# A helical minibinder against a Comamonas prophage protein

The starting design is an 84-residue minibinder that lays its first two helices against a largely helical prophage protein from Comamonas. The target sequence may represent just one domain of that protein.

Target: MPTESKHKIQKEIDQASERVGALCELLEAAQHNKVSASCIHSILKPIARQLDHAAGAIADASLNHQ

Starting design: NKKEKKKKMKIKYLNVFLLQLLFIKLFLKIGKISKSEAKAKLDRAKRHFDIYQASLDDEPDEDADKIIEEIEETIKEIEELINQ

The predicted pose of the binder on its target:
């Protein structure tokens, strides 16, 4: 895969990982308090978009490599 | 060293596809996307995964095979939820 595409894909994955880590810290701080599905969805939705974009970029890079 | 880096990248990319599917399943289960929306997302995810999987070499890789099996199982679970 081209070096530039690898860096872009890696950056998106790393950012998504950081956001998930932050969510885990927030959930630990919430402890016994209930967290609504709407709140979790609002936090996860942008992370899911990053993963959708990463998956597409990986597929595109794979076609160019073939 | 190059072989190890290639394997680590493959595992990371396979996990991107798995996590994408797990989010589709979660959002469908908690009612944040419709069955129709989940179907569209699943079809796109399957196309991207099929393209990536076709690019992989034939070398045995037990760790990668486990993740691929989880991907295929998750696809089946989403399809079952859509068809309920």
């Amino acid at each position: 895969m081209p070096t530039e595409s690898k860096h872009k894909i890696q950056k998106e994955i790393d950012q998504a990982s950081e956001r998930v880590g932050a969510l885990c810290e927030l959930l630990e701080a919430a402890q016994h308090n209930k967290v609504s599905a709407s709140c979790i969805h609002s936090i996860l939705k942008p992370i899911a978009r990053q993963l959708d974009h990463a998956a597409g970029a990986i597929a595109d890079a794979s076609l160019n490599h073939q | 060293n190059k072989k190890e880096k290639k394997k680590k990248m493959k595992i990371k990319y396979l996990n991107v596809f798995l996590l994408q599917l797990l989010f589709i399943k979660l959002f469908l289960k908690i009612g944040k996307i419709s069955k129709s929306e989940a179907k569209a997302k699943l079809d796109r995810a399957k196309r991207h995964f099929d393209i990536y999987q076709a690019s992989l070499d034939d070398e045995p890789d037990e760790d990668a095979d486990k993740i691929i099996e989880e991907i295929e199982e998750t696809i089946k679970e989403i399809e079952e939820l859509i068809n309920q």

The binder's first helix presents a long nonpolar stripe. Its Tyr13, Val16 and Phe17 gather around the target's Ile13, Ala55 and Ile58, while its Leu19, Phe23 and Phe27 continue along the target's Leu51, Ala48 and Leu44. From the second helix, the binder's His48, Ile51 and Tyr52 cover the target from Ala55 to Leu63. Hydrogen bonds link the binder's Lys12, Gln20 and Lys32 to the target's Gln10, Asp52 and Ser38, respectively.

All structures here are computer models, and every effect on binding is predicted from them, not measured. Each round makes replacements in the binder and is judged against the reference, the best design up to that point.

Round 1. Y13K/L26F has a strongly negative predicted effect. In the reference, the binder's Tyr13 rests on the target's Met1, Ile9, Ile13 and Ile58, while its Leu26 only grazes the target's Leu44. The variant cannot be placed reliably. Trading a ring for a charge in a nonpolar patch is the likelier cause, though the replacements are not separated.

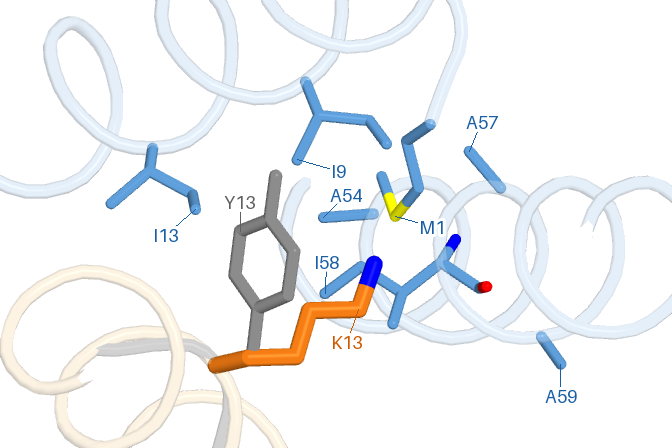
Y13K, laid onto the reference pose near the target's Met1, Ile9, Ile13 and Ile58, with the old side chain gray, the new one orange and target residues blue. The close-ups each come from a single predicted structure, whose polar contacts are dashed; only those that persist from model to model count as bonds in the text.

Round 2. K12M/F17K/F23W/Y52H comes out far behind in the prediction, with no dependable binding pose. The binder's Phe17 and Tyr52 both lean on the target's Ile58, and both become more polar. Position 12 gives up the amine suited to bonding with the target's Gln10, and tryptophan enlarges the ring facing its Leu44 and Leu51. Any of these could contribute.

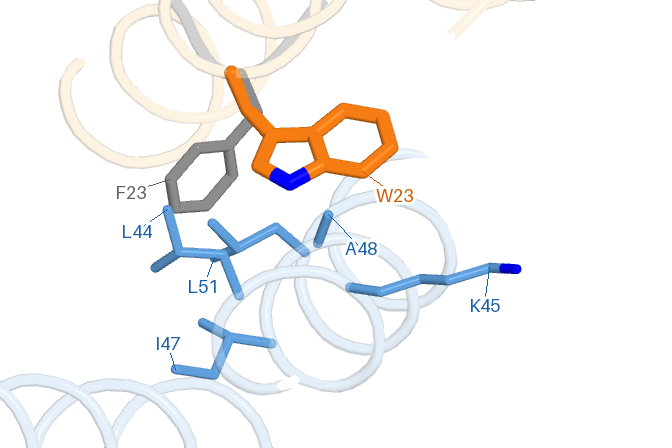
F23W on the reference pose, beside the target's Leu44, Ile47, Ala48 and Leu51.

Round 3. For M9D/V16Y/F23P/A54S the predicted effect is large and negative, and the placement is uncertain. The binder's Met9 and Ala54 hardly reach the target, so suspicion falls on the other two. Tyrosine may not fit where Val16 meets the target's Ile13, Ala55 and Ile58, and proline both removes the Phe23 ring and tends to break helices.

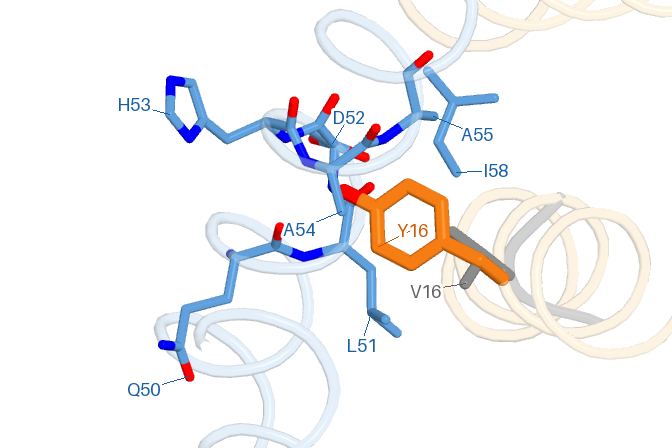
V16Y on the reference pose, near the target's Leu51, Ala54, Ala55 and Ile58.

Round 4. K12R/V16H/F17W/F23Y also falls far behind in the prediction, without a trustworthy pose. The binder's Val16, Phe17 and Phe23 all meet hydrocarbon side chains on the target. Each replacement there adds bulk and a polar group, which such a surface probably accommodates poorly.

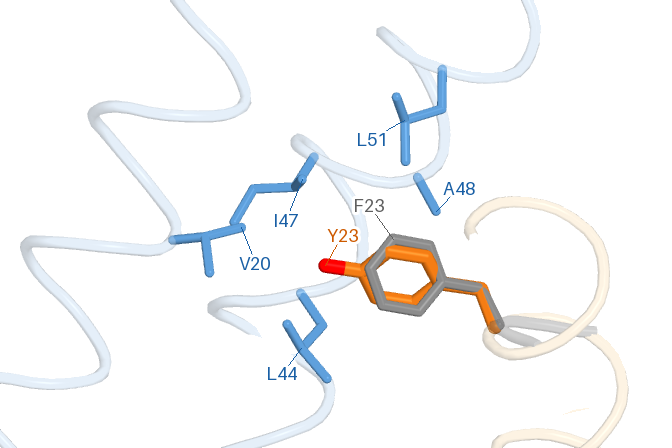
F23Y on the reference pose, among the target's Val20, Leu44, Ile47, Ala48 and Leu51.

Round 5. F23Y/Y52F has a negative predicted effect. The binder's Phe52 keeps the contact that tyrosine had with the target's Ile58. Its Tyr23 stays on the target's Ala48 and gains a hydrogen bond to Asp52, but leaves Leu44, Ile47 and Leu51. The new bond apparently does not repay the lost nonpolar burial, although a cost from Y52F cannot be excluded.

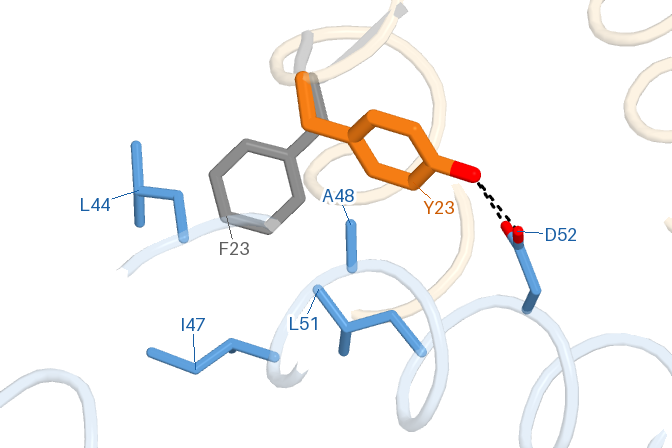
F23Y with the target's Leu44, Ile47, Ala48, Leu51 and Asp52.

Round 6. The prediction puts V16F/F17L/L19W/F27Y far behind and settles on no reliable arrangement. The binder's Val16 and Leu19, which touch the target's Ala55 and Leu51 respectively, both become large rings while its Phe17 shrinks. Crowding between the helices is a plausible explanation.

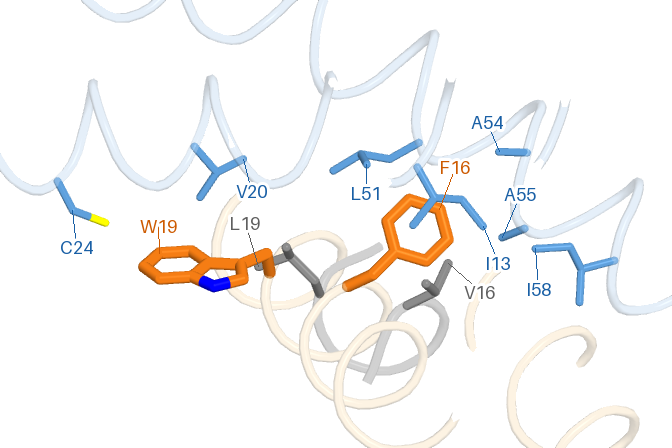
V16F and L19W near the target's Ile13, Val20, Leu51, Ala55 and Ile58.

Round 7. V16I/F23M/F27W/I51L has a strongly negative predicted effect. All four positions touch the target in the reference and all remain hydrophobic, yet no convincing pose emerges. This suggests that shape matters too: methionine lacks the flat face of the binder's Phe23, and tryptophan needs more room beside the target's His41 and Leu44.

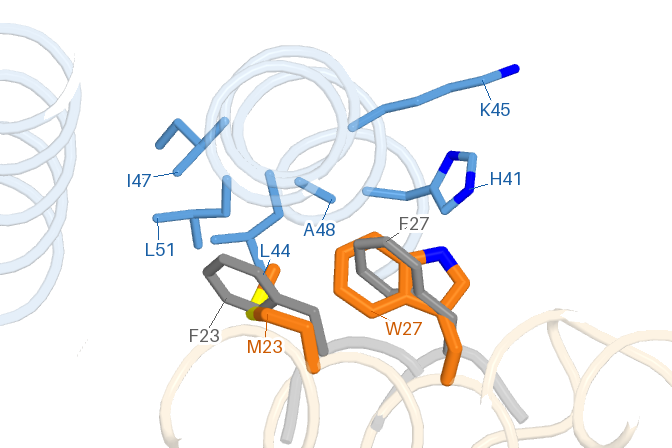
F27W and F23M along the target's His41, Leu44, Ile47, Ala48 and Leu51.

Round 8. M9R/L19M comes out ahead in the prediction and becomes the reference. The binder's Met9 merely brushes the target's Lys6 and Gln10, whereas Arg9 lies against Lys6, bringing like charges together. The binder's Met19 touches the target's Leu51 more lightly than leucine does. These contacts do not explain the gain.

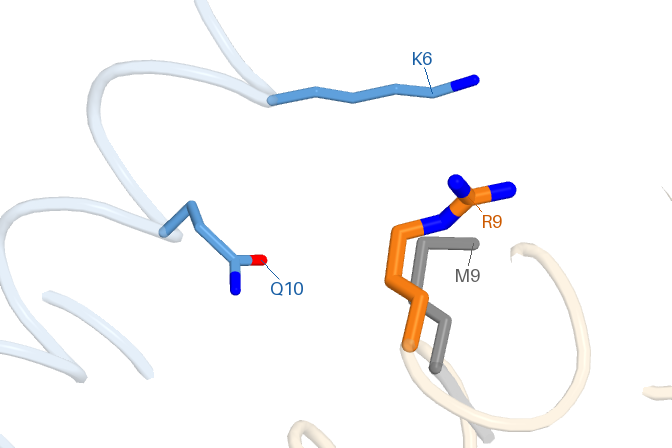
M9R beside the target's Lys6 and Gln10.

Round 9. A45V/F49Y/Q53I/E70K has a positive predicted effect, and all four replacements are carried forward. None of these positions, in the binder's second and third helices, touches the target steadily before or after. Elsewhere, the binder's Met19 and Gln20 settle onto the target's Leu51, and its Arg44 onto Asp52. The Gln20 hydrogen bond to Asp52 disappears, as do contacts of the binder's Lys12 and Val16 with the target's Gln10 and Ala54. The benefit may be indirect, through how the binder's helices sit together.

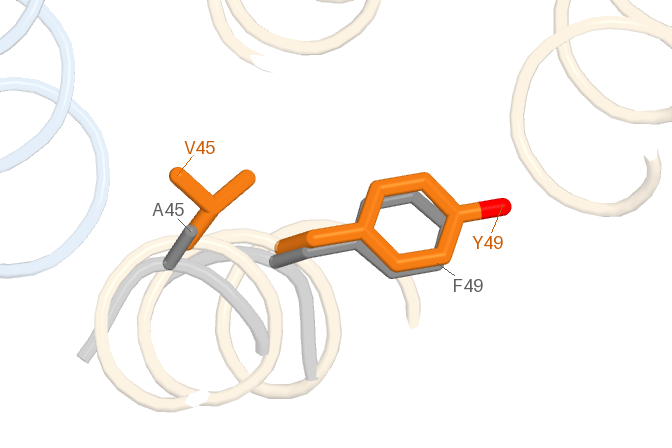
A45V and F49Y, with no target residue near enough to be drawn.

Round 10. With F17R/H48F the design is far behind in the prediction, and its position on the target is unresolved. Arginine brings a charge to where the binder's Phe17 covers the target's Ala55 and Ile58. Phenylalanine replaces the smaller, polar His48 against the target's Ala55, Gly56 and Ala59, where the backbone lies close. Either mismatch could be responsible.

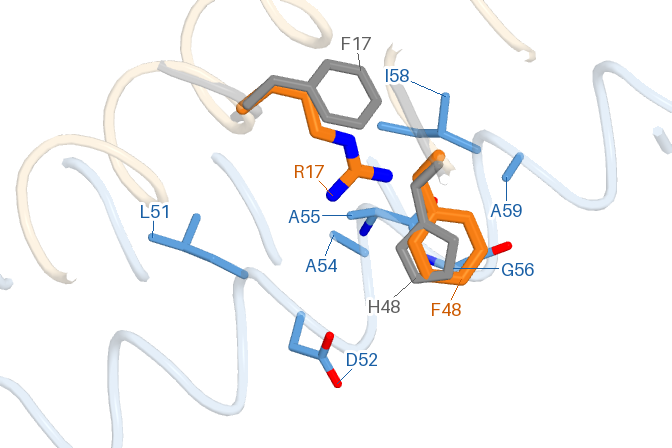
H48F and F17R on the reference pose, facing the target's Ala55, Gly56, Ile58 and Ala59.

Round 11. F17Y/F27L is about neutral in the prediction, so the reference stays. The binder's Leu27 preserves the contacts with the target's His41 and Leu44, while its Tyr17 only skims Ala55 and Ile58. The binder's Ile30 gains the target's Ile40, but its Val16 and Arg44 stop resting against Ile58 and Asp52, respectively. Gains and losses may roughly cancel.

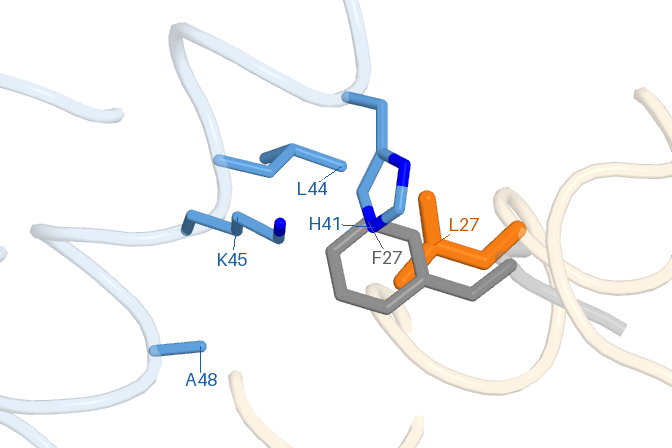
F27L near the target's His41, Leu44, Lys45 and Ala48.

Round 12. The predicted effect of R9V/K12R is negative. The binder's Val9 removes the like-charge pairing with the target's Lys6, and its Arg12 keeps the salt bridge that Lys12 makes with the target's Asp14. The cost may lie farther away: the binder's Arg44 loses its salt bridge to the target's Asp52, which bonds to Gln20 again, and its His48 leaves the target's Ala55.

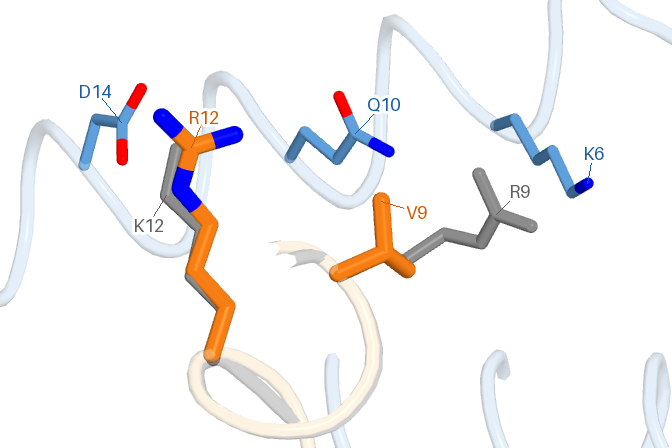
K12R and R9V opposite the target's Lys6, Gln10 and Asp14.

Round 13. Y13F/I51V comes out roughly level in the prediction and is not kept. The binder's Phe13 retains the target's Ile9, Ile13 and Ile58 and adds Met1, while its Val51 still reaches the target's Ala59 and Leu63. The tyrosine hydroxyl and the extra carbon of isoleucine both appear dispensable.

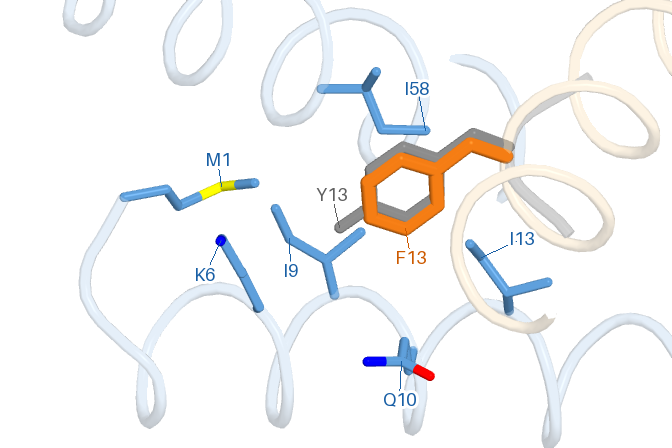
Y13F among the target's Met1, Ile9, Ile13 and Ile58.

Round 14. Y13F/V16Y/M19L/I51D has a large negative predicted effect and yields no credible pose. Phe13 is tolerated in round 13 and Leu19 is the binder's original residue, which points to the other replacements. Tyrosine may crowd the space Val16 fills, and aspartate sets a charge where Ile51 meets the target's nonpolar Ala59 and Leu63.

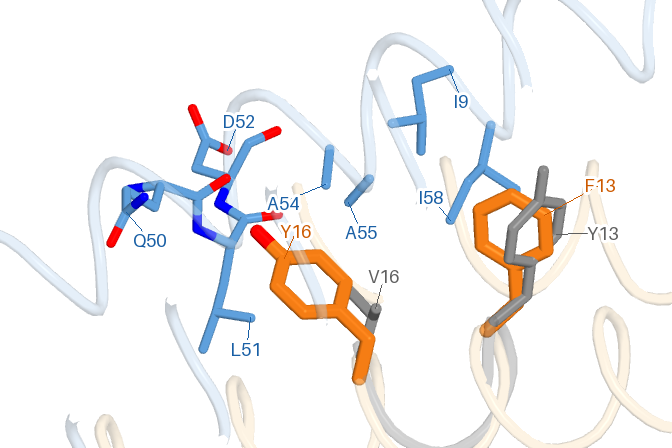
Y13F and V16Y on the reference pose, near the target's Ile9, Leu51, Ala55 and Ile58.

Round 15. V16I/F17M/F27W/H48N lands far behind in the prediction, with its docking left in doubt. In the reference, the binder's Val16, Phe17 and His48 all converge on the target's Ala55. Reshaping them together may spoil that fit, and Trp27 again adds bulk by the target's His41.

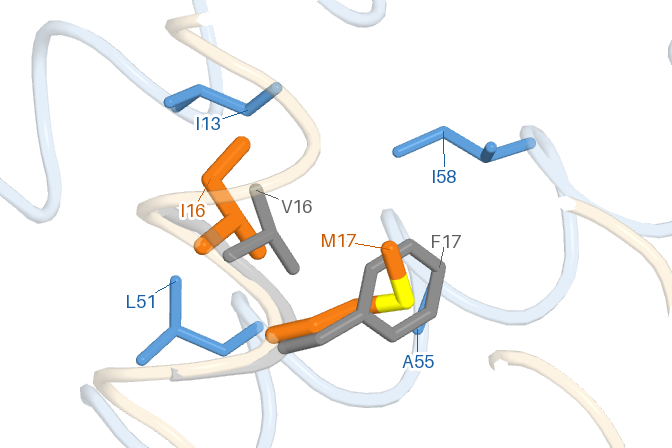
V16I and F17M on the reference pose, by the target's Ile13, Leu51, Ala55 and Ile58.

Round 16. For Q20F/F27L/K32Y/S55F the predicted effect is strongly negative, and no pose is well supported. The binder's loop residue Lys32 lies along the target's Ala37, Ser38 and His41 and hydrogen-bonds to Ser38, a reach that rigid tyrosine may not reproduce. Large rings also replace the binder's Gln20 and Ser55, next to the target's Leu51 and Ser62, so the cause remains open.

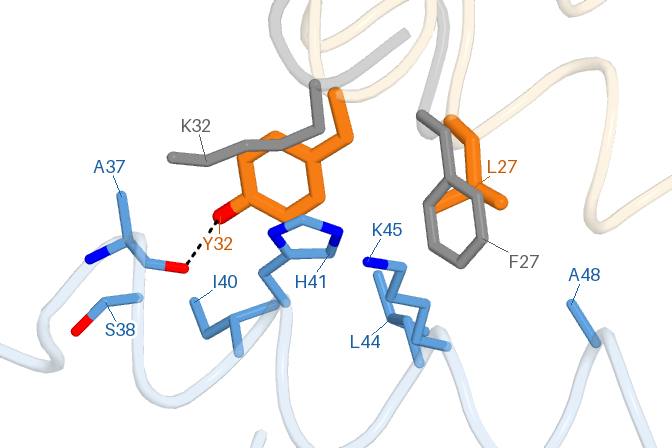
K32Y and F27L near the target's Ala37, Ser38, Ile40, His41 and Leu44.

Round 17. V16I/R44Q comes out behind in the prediction. The binder's Gln44 has no lasting contact, so the salt bridge to the target's Asp52 is gone. Its Ile16 exchanges the target's Ile58 for Leu51. As in round 12, the binder's Gln20 bonds to Asp52 and its His48 leaves Ala55, while its Phe27 now reaches the target's Ala48. The parallel suggests that the salt bridge matters, though Ile16 may share the cost.

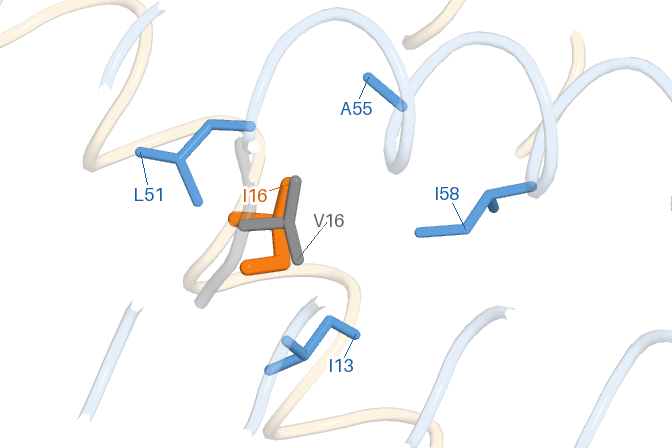
V16I between the target's Ile13, Leu51, Ala55 and Ile58.

Round 18. Y13F/F27L/I30A/S55F has a strongly negative predicted effect. The binder's Phe13 keeps its partners, and its Phe55 extends from the target's Ser62 to Leu63 and Gln66. At the other end, the binder's Leu27 loses the target's Leu44, its Ala30 no longer reaches Ala37, and its Lys32 lets go of Ser38. Since Phe13 and Leu27 each appear in a neutral round, I30A and S55F are the likelier causes, perhaps by loosening the loop end of the interface.

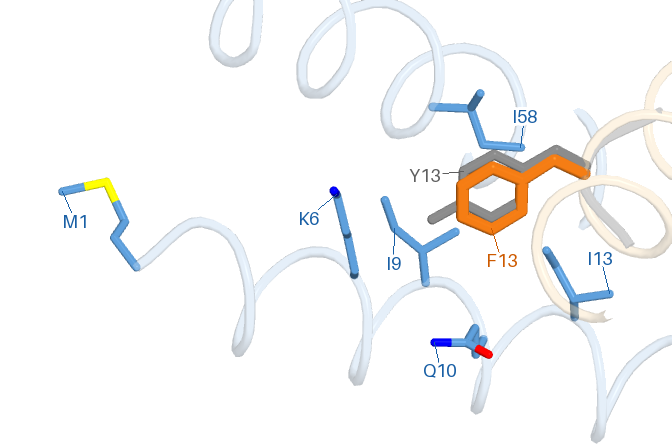
Y13F beside the target's Met1, Ile9, Ile13 and Ile58.

The best design overall is that of round 9, carrying M9R/L19M/A45V/F49Y/Q53I/E70K. It comes out far ahead of the start in the prediction, and its interface is modelled with confidence.

Final design: NKKEKKKKRKIKYLNVFLMQLLFIKLFLKIGKISKSEAKAKLDRVKRHYDIYIASLDDEPDEDADKIIEKIEETIKEIEELINQ

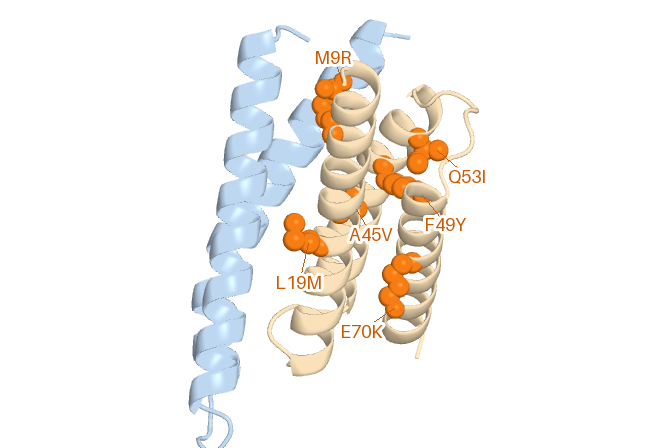
The final complex, with the target pale blue, the binder pale orange and side chains that differ from the start as orange spheres.

The predictions favor a continuous, closely fitted nonpolar stripe on the binder, although paired and multiple replacements leave each position's share uncertain. Around the target's Ile13, Ala55 and Ile58, they favor tyrosine or phenylalanine at binder position 13, a compact valine at 16, and phenylalanine or possibly tyrosine at 17. Toward the target's Leu51, Leu44 and Ala37, the favored binder residues are Met19, Phe23, phenylalanine or leucine at 27, and Ile30. On the second helix, His48, isoleucine or valine at 51, Tyr52 and a small Ser55 complete the surface.

The favored charges flank this stripe: the binder's Lys12 pairs with the target's Asp14, its Arg44 with Asp52, and its Lys32 bonds to Ser38. Positions away from the interface are also worth varying. The predictions weigh against charges within the stripe, larger side chains at 16, tryptophan at 23 or 27, and giving up the nonpolar contacts of Phe23 for a hydrogen bond.